# Recognition of methylmalonyl-CoA epimerase by a helical minibinder

The target is methylmalonyl-CoA epimerase from an unclassified member of Candidatus Aminicenantes. Its binding site combines strands, helices and loops, with apolar side chains lying among charged ones.

Target sequence, possibly one domain of the protein: MSRIKGLDHIAVAVRDLEEALKIWQEKLGLILEKVEEVESEGIKVAHLRTPEGFTIELMTPLVSGSSLEKFLAQKGEGLHHLCFEVEDIDQWEEDLTSRGISFLPGYPKAGSRQTIIAFVHPRSMTGVLVEFAQPKGSK

Starting binder, 67 residues: NPMTIEEGLEKLKEQIEEVKDEFGITEEEIEALLKDFVEEAKKADDIEENLKKNYSKLYKLMGIPNV

Helices 1 and 3 of the starting binder meet target P105, and helix 1 also reaches P122 and R123. The binder's C-terminal tail, G63 to V67, lies against target strand residues including V38, I43, H80 and F119. All structures and outcomes here are computational predictions, not measurements. Each round edits the best design so far, called the reference, and is judged against it.

## Round 1: D21A and T26N

Binder D21, in helix 1, grazes target Q74, while binder T26, in the following loop, grazes target K70. The D21A and T26N substitutions are predicted to reduce affinity for the target, and the starting design remains the reference.

The variant cannot be placed reliably on the target, and such faint original contacts do not explain the loss.

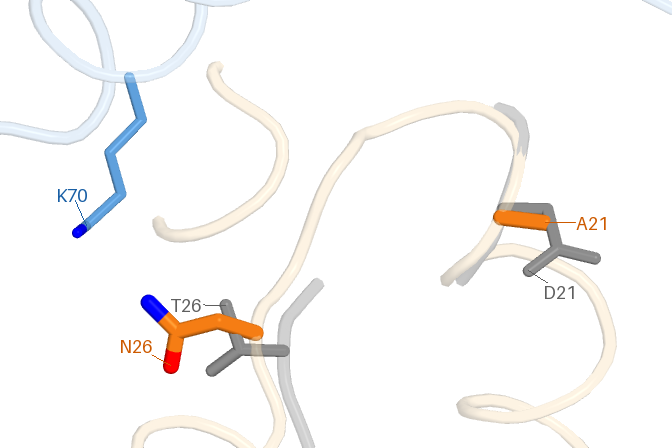
D21A and T26N near target K70, with old side chains in gray, new ones in orange and the target in blue. These views use one predicted model apiece and draw its polar contacts as dashes; some don't hold up in repeat predictions, and the text doesn't count them.

## Round 2: V67N

V67, the binder's last residue, rests against target V38 and R113. Under the V67N variant, interaction with the target is expected to be disfavoured, so the edit is dropped.

Its new contacts are uncertain. Valine plausibly suits the apolar surface of V38 and the aliphatic stem of R113, where an amide would shed water with little compensation.

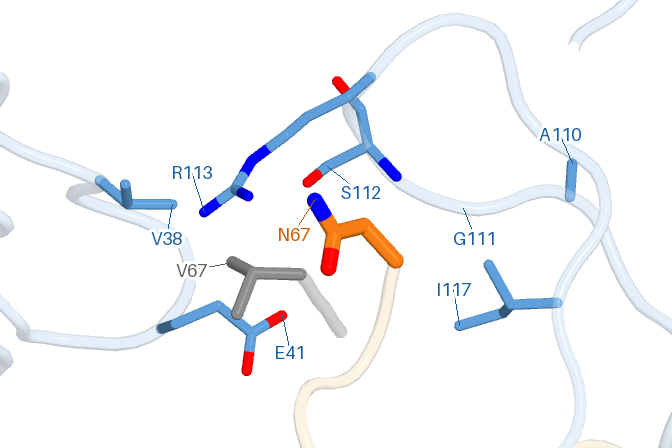
V67N laid onto the reference pose, with target V38, E41 and R113.

## Round 3: E22P, F23Y and E29R

In binder helix 1, E22 forms a salt bridge with target K75 and F23 leans on target P122. In helix 2, E29 pairs with target K70. Probably, by prediction, these edits leave the binder binding much less tightly, and none is kept.

No dependable binding geometry emerges. Losing both salt bridges, bringing arginine toward a lysine and straining a helix with proline could each contribute, as could the added hydroxyl.

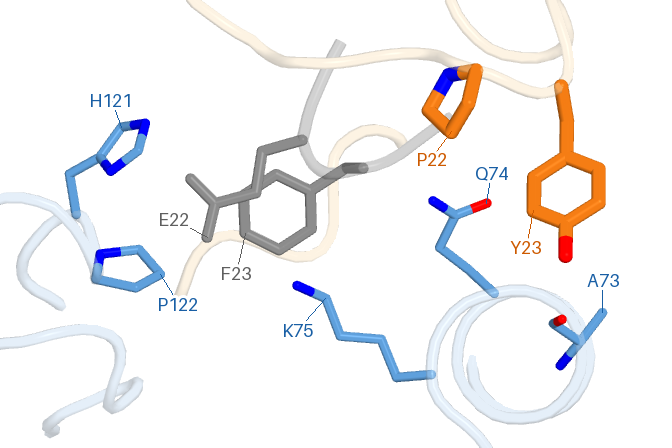
F23Y and E22P laid onto the reference pose, with target K75, H121 and P122.

## Round 4: S56E, K60L and M62A

All three positions lie in binder helix 3. S56 hydrogen-bonds to target K109, K60 skims target S40, E41 and S67, and M62 just reaches target L104. The substitutions reduce computed affinity, and the reference stands.

The modelled complex is too uncertain to show whether the new glutamate pairs with K109, or which edit does the harm.

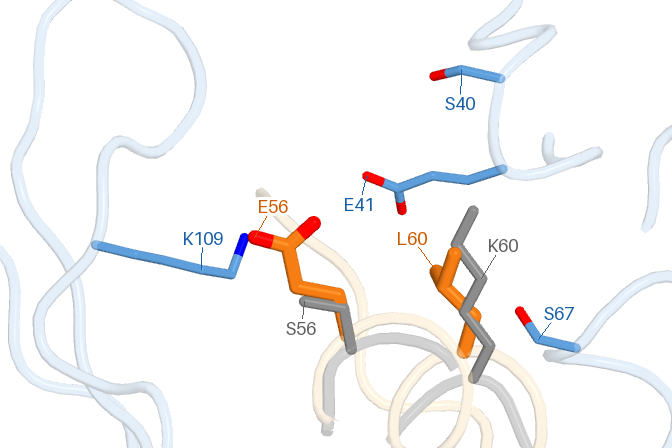
K60L and S56E with target S40, E41, S67 and K109.

## Round 5: T26S, K35E and V67H

Binder T26 lightly meets target K70, binder K35 in helix 2 has no lasting partner, and the tail's V67 sits against target V38 and R113. Under this variant, interaction is predicted to be disfavoured, and the edits are set aside.

The binder's placement is unresolved. A polar ring may fit the end of the tail poorly, as asparagine seems to, although the other edits could share responsibility.

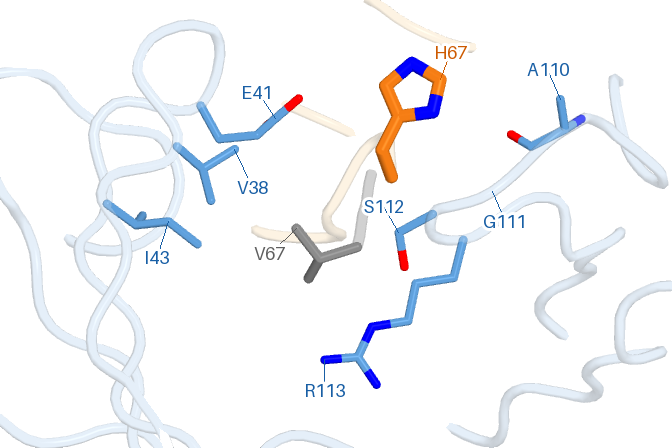
V67H with target V38, I43 and R113.

## Round 6: K60F and L61F

In binder helix 3, K60 makes glancing contact with target S40, E41 and S67, and its neighbour L61 with target K70. The prediction is that K60F and L61F leave the binder holding the target far less tightly. Neither is retained.

No reliable contacts can be assigned. Two bulky aromatic rings may be hard to accommodate along this polar edge of the site.

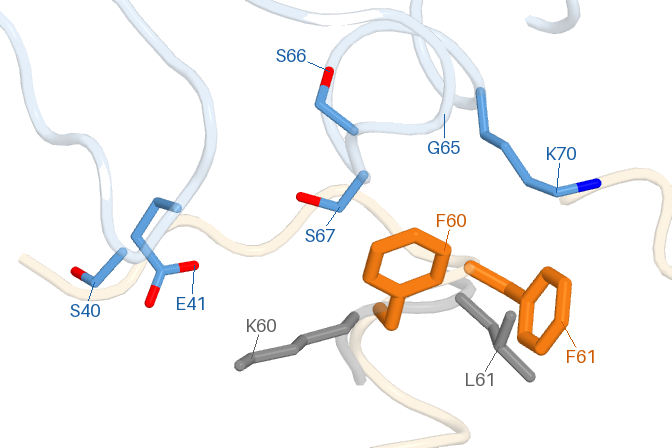
K60F and L61F with target S40, E41, S67 and K70.

## Round 7: Y55K

Binder Y55, in helix 3, lies against target P105. The Y55K substitution lowers predicted affinity, so tyrosine stays.

Where the lysine settles is unclear. Aromatic faces associate well with proline rings, and a flexible, charged chain is probably a poor substitute for that flat surface.

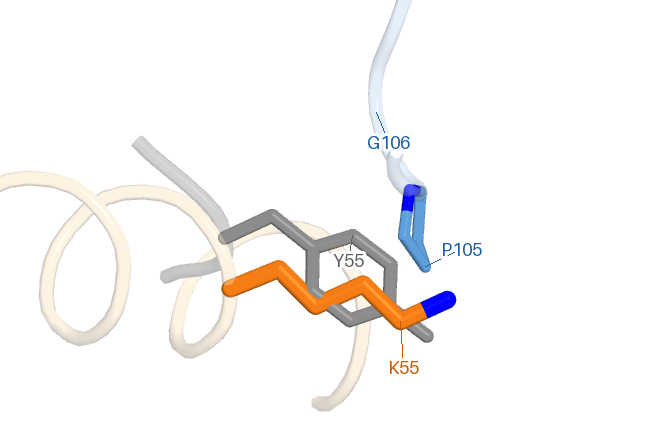
Y55K with target P105 and G106.

## Round 8: Q15L

Binder Q15 meets the same target P105 from helix 1. Under the Q15L variant, interaction is computed to be favoured, and this design becomes the reference.

Leucine keeps the contact with P105, while binder E18 gains a hydrogen bond to target H121. A hydrocarbon side chain likely complements the proline better than an amide does, and may help seat the neighbouring turn of helix.

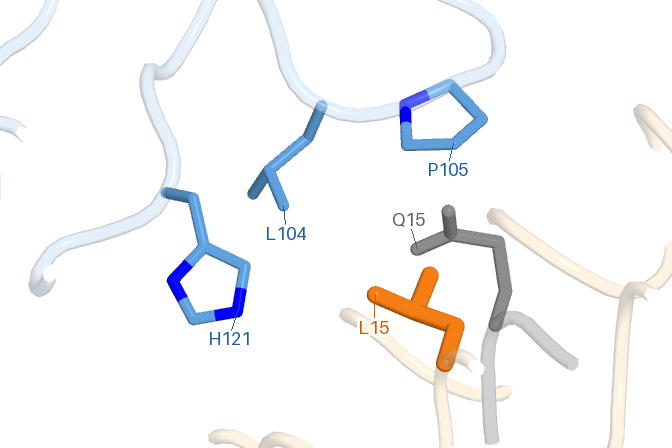
Q15L with target L104, P105 and H121.

## Round 9: K60S, M62V and N66Y

Binder K60 and M62 now brush target S67 and F71, respectively. In the tail, N66 lies against target E41 and hydrogen-bonds to the backbone of A110, while its own backbone bonds to E41 and S112. As modelled, the edits probably leave the binder binding much more weakly, and all are discarded.

The variant has no well-defined position on the target. Tyrosine might disrupt the close polar network around the asparagine, but its effect cannot be separated from the two helix edits.

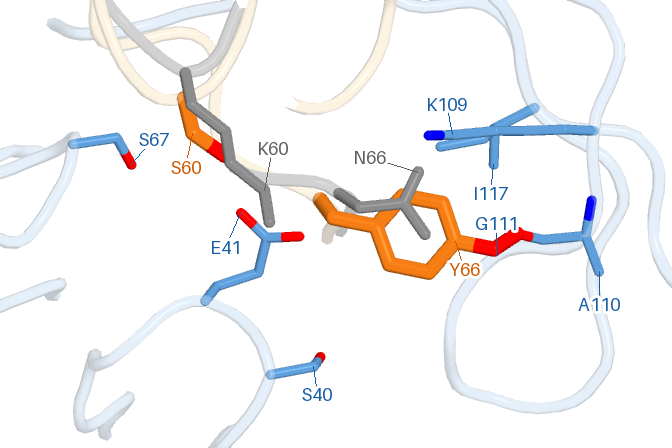
N66Y and K60S with target E41, S67, A110 and I117.

## Round 10: G8A, N50H and P65V

Binder G8 in helix 1 and N50 in helix 3 make no persistent target contact. The tail's P65 nestles against target E41, I43, M59 and H80. Together the substitutions enhance predicted affinity, and all three enter the reference.

V65 touches target E41, L68 and H80. Binder M62 gains contact with target P122, the backbone of binder I64 bonds to target S67, and binder N66 trades its hydrogen bond to target A110 for one to Y107. The bond from binder S56 to target K109 is lost. Removing proline's constraint may let the tail settle differently, while alanine may steady helix 1, but no single edit can claim the gain.

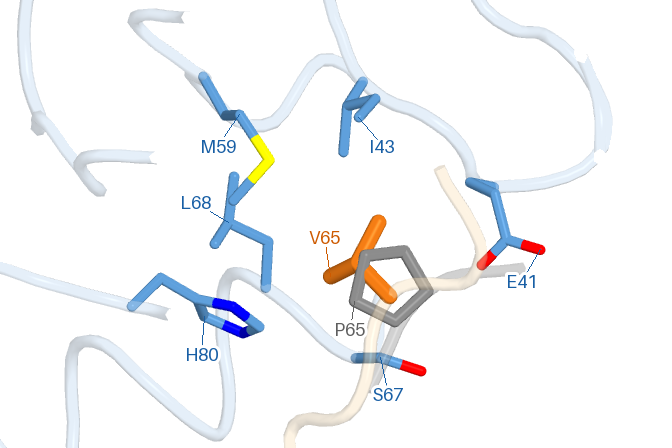
P65V with target E41, I43, M59, L68 and H80.

## Round 11: K43E and V65P

Binder K43, in helix 2, has no regular partner on the target, whereas binder V65 contacts target E41, L68 and H80. Under this variant, interaction is expected to be strongly disfavoured, and the reference is unchanged.

Proline resumes its earlier contacts with target E41, I43, M59 and H80. Some contacts appear elsewhere, including a hydrogen bond from binder K60 to the backbone of target S40. However, binder E18 loses its hydrogen bond to target H121 and its packing against R123, and binder F23 parts from target K75. Read with round 10, this suggests that valine suits position 65 better than proline, although K43E may also contribute.

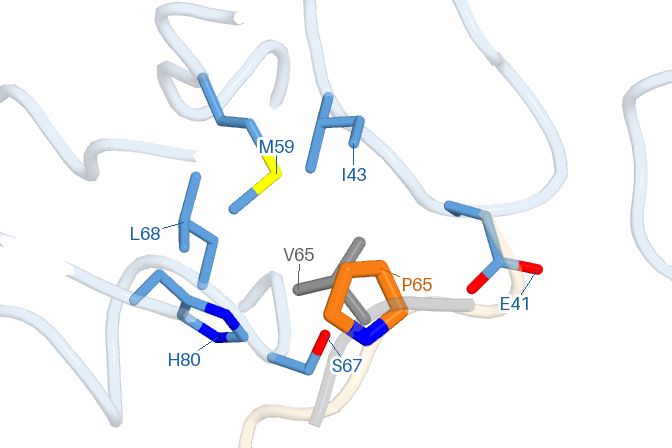
V65P with target E41, I43, M59, L68 and H80.

## Round 12: Y59I, K60L and V65S

Binder Y59, in helix 3, lies against target L104, P105 and Y107 and hydrogen-bonds to the P105 backbone. Binder K60 meets target S67, and binder V65 meets target E41, L68 and H80. These edits are predicted to leave the binder far less tightly bound, and are not adopted.

The resulting interface is indeterminate. Isoleucine lacks tyrosine's ring and hydroxyl, and serine offers less apolar surface than valine, so two separate anchors may weaken at once.

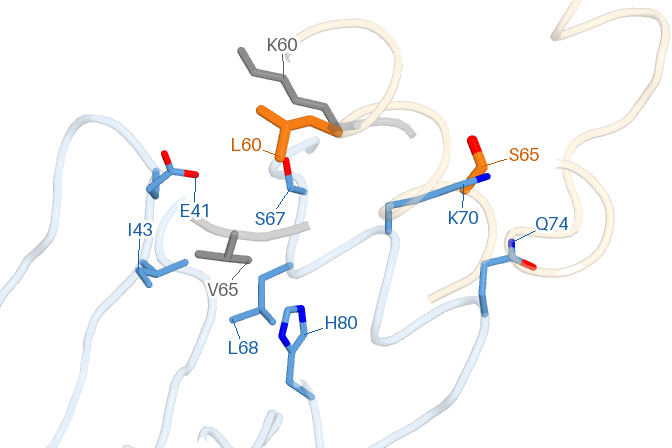
V65S and K60L laid onto the reference pose, with target E41, S67, L68 and H80.

## Round 13: E18R and G63R

Binder E18, in helix 1, hydrogen-bonds to target H121 and forms a salt bridge with R123. The backbone of binder G63, at the start of the tail, bonds to target H80. The two substitutions sharply reduce modelled affinity, and both are rejected.

No trustworthy arrangement is found. Arginine at position 18 would face a like charge, while replacing glycine could crowd the turn out of helix 3. Either might account for the loss.

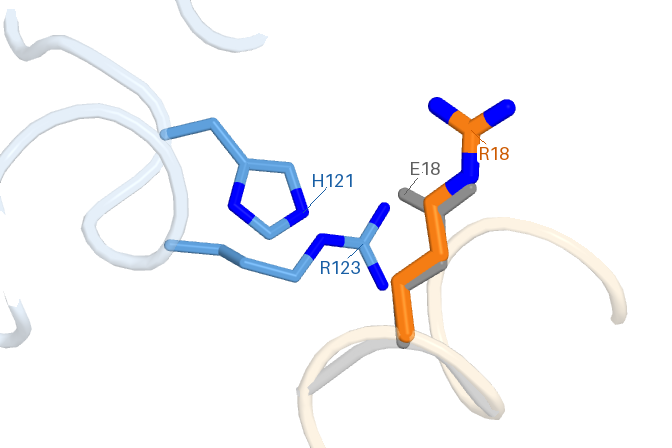
E18R laid onto the reference pose, with target H121 and R123.

## Round 14: K60Y and I64Y

Binder K60 rests on target S67. The tail's I64 bonds to that serine through its backbone and sets its side chain against target F119 and L129. Under the double tyrosine variant, interaction is predicted to be heavily disfavoured, so the reference holds.

The new contacts remain in doubt. Tyrosine may be too long or polar for the patch that isoleucine covers, and an aromatic ring at position 60 also accompanies the large loss in round 6.

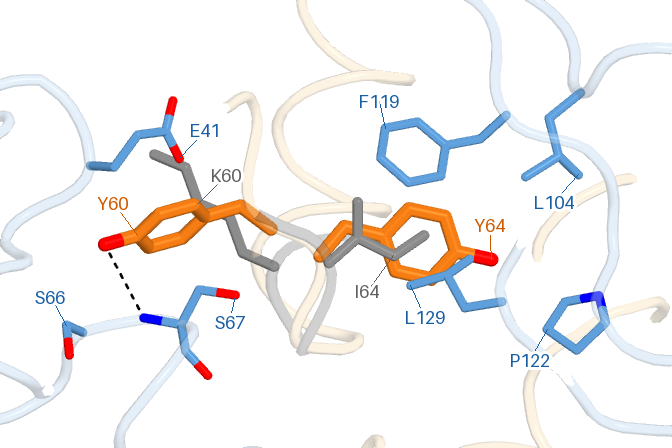
I64Y and K60Y with target S67, F119 and L129.

## Round 15: E10Q and N54H

Neither binder E10 in helix 1 nor N54 in helix 3 consistently touches the target. Probably, according to the prediction, E10Q and N54H leave the binder binding more tightly. Both join the reference.

The new side chains also lack lasting target contacts, yet binder V65 now reaches target I43 and binder V67 gains contact with target R113. The effect appears indirect, and the contacts do not reveal how it arises.

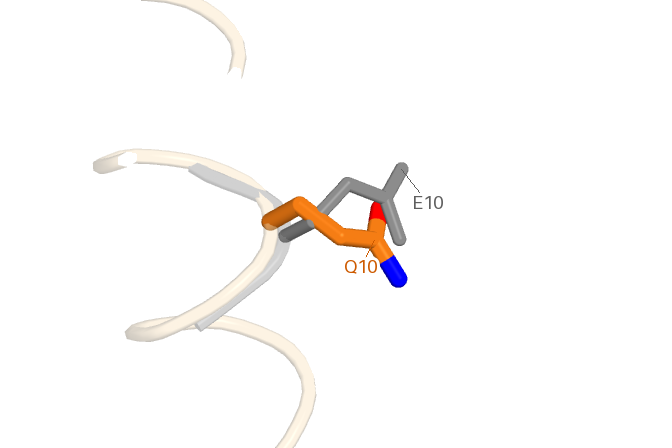
E10Q, with no target residue near enough to be drawn.

## Round 16: E29M and V67Y

Binder E29, in helix 2, forms a salt bridge with target K70. Binder V67 fits against target V38, I43 and R113, with its backbone bonded to H81. The substitutions greatly reduce predicted affinity, and neither is carried forward.

The complex cannot be modelled with assurance. Methionine cannot keep the ion pair, and tyrosine may overfill the valine's place, but their separate costs are unknown.

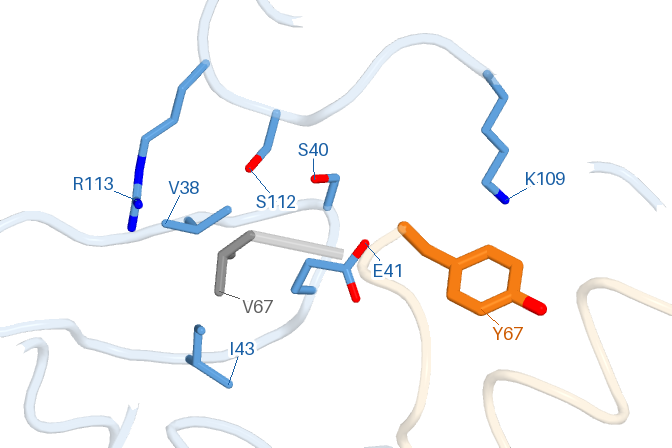
V67Y laid onto the reference pose, with target V38, I43 and R113.

## The final design and what the target wants

The best design is that of round 15, carrying G8A, E10Q, Q15L, N50H, N54H and P65V. Its predicted binding is far better than that of the starting design, and its interface is modelled with confidence.

Final sequence: NPMTIEEALQKLKELIEEVKDEFGITEEEIEALLKDFVEEAKKADDIEEHLKKHYSKLYKLMGIVNV

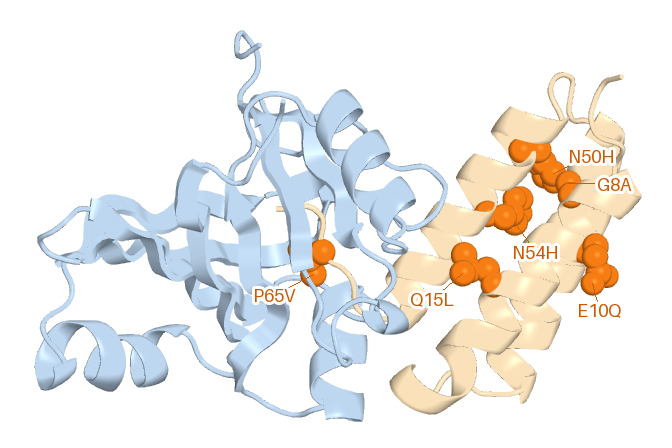
The final complex, with the target in pale blue, the binder in pale orange and side chains that differ from the start as orange spheres.

The predictions favour apolar and aromatic cover for target P105, supplied by binder L15, Y55 and Y59. Single edits support leucine over glutamine at 15 and tyrosine over lysine at 55. Acidic residues at binder 18 and 29, facing target R123 and K70, also appear preferred, as does F23 against target P122, although that evidence comes from combined edits.

In the binder's tail, the favoured pattern is glycine at 63, branched aliphatic side chains at 64, 65 and 67, and asparagine at 66. The aliphatic residues cover target F119, L129, L68, I43 and V38, while the tail's backbone supplies hydrogen bonds.

The predictions argue against polar or bulky replacements for those aliphatic residues, proline at binder 22 or 65, and positive charges facing the target's basic residues. Every variant that replaces binder K60 also fares worse, though always alongside other edits. Positions away from the interface still deserve attention, since editing them can improve predicted binding indirectly.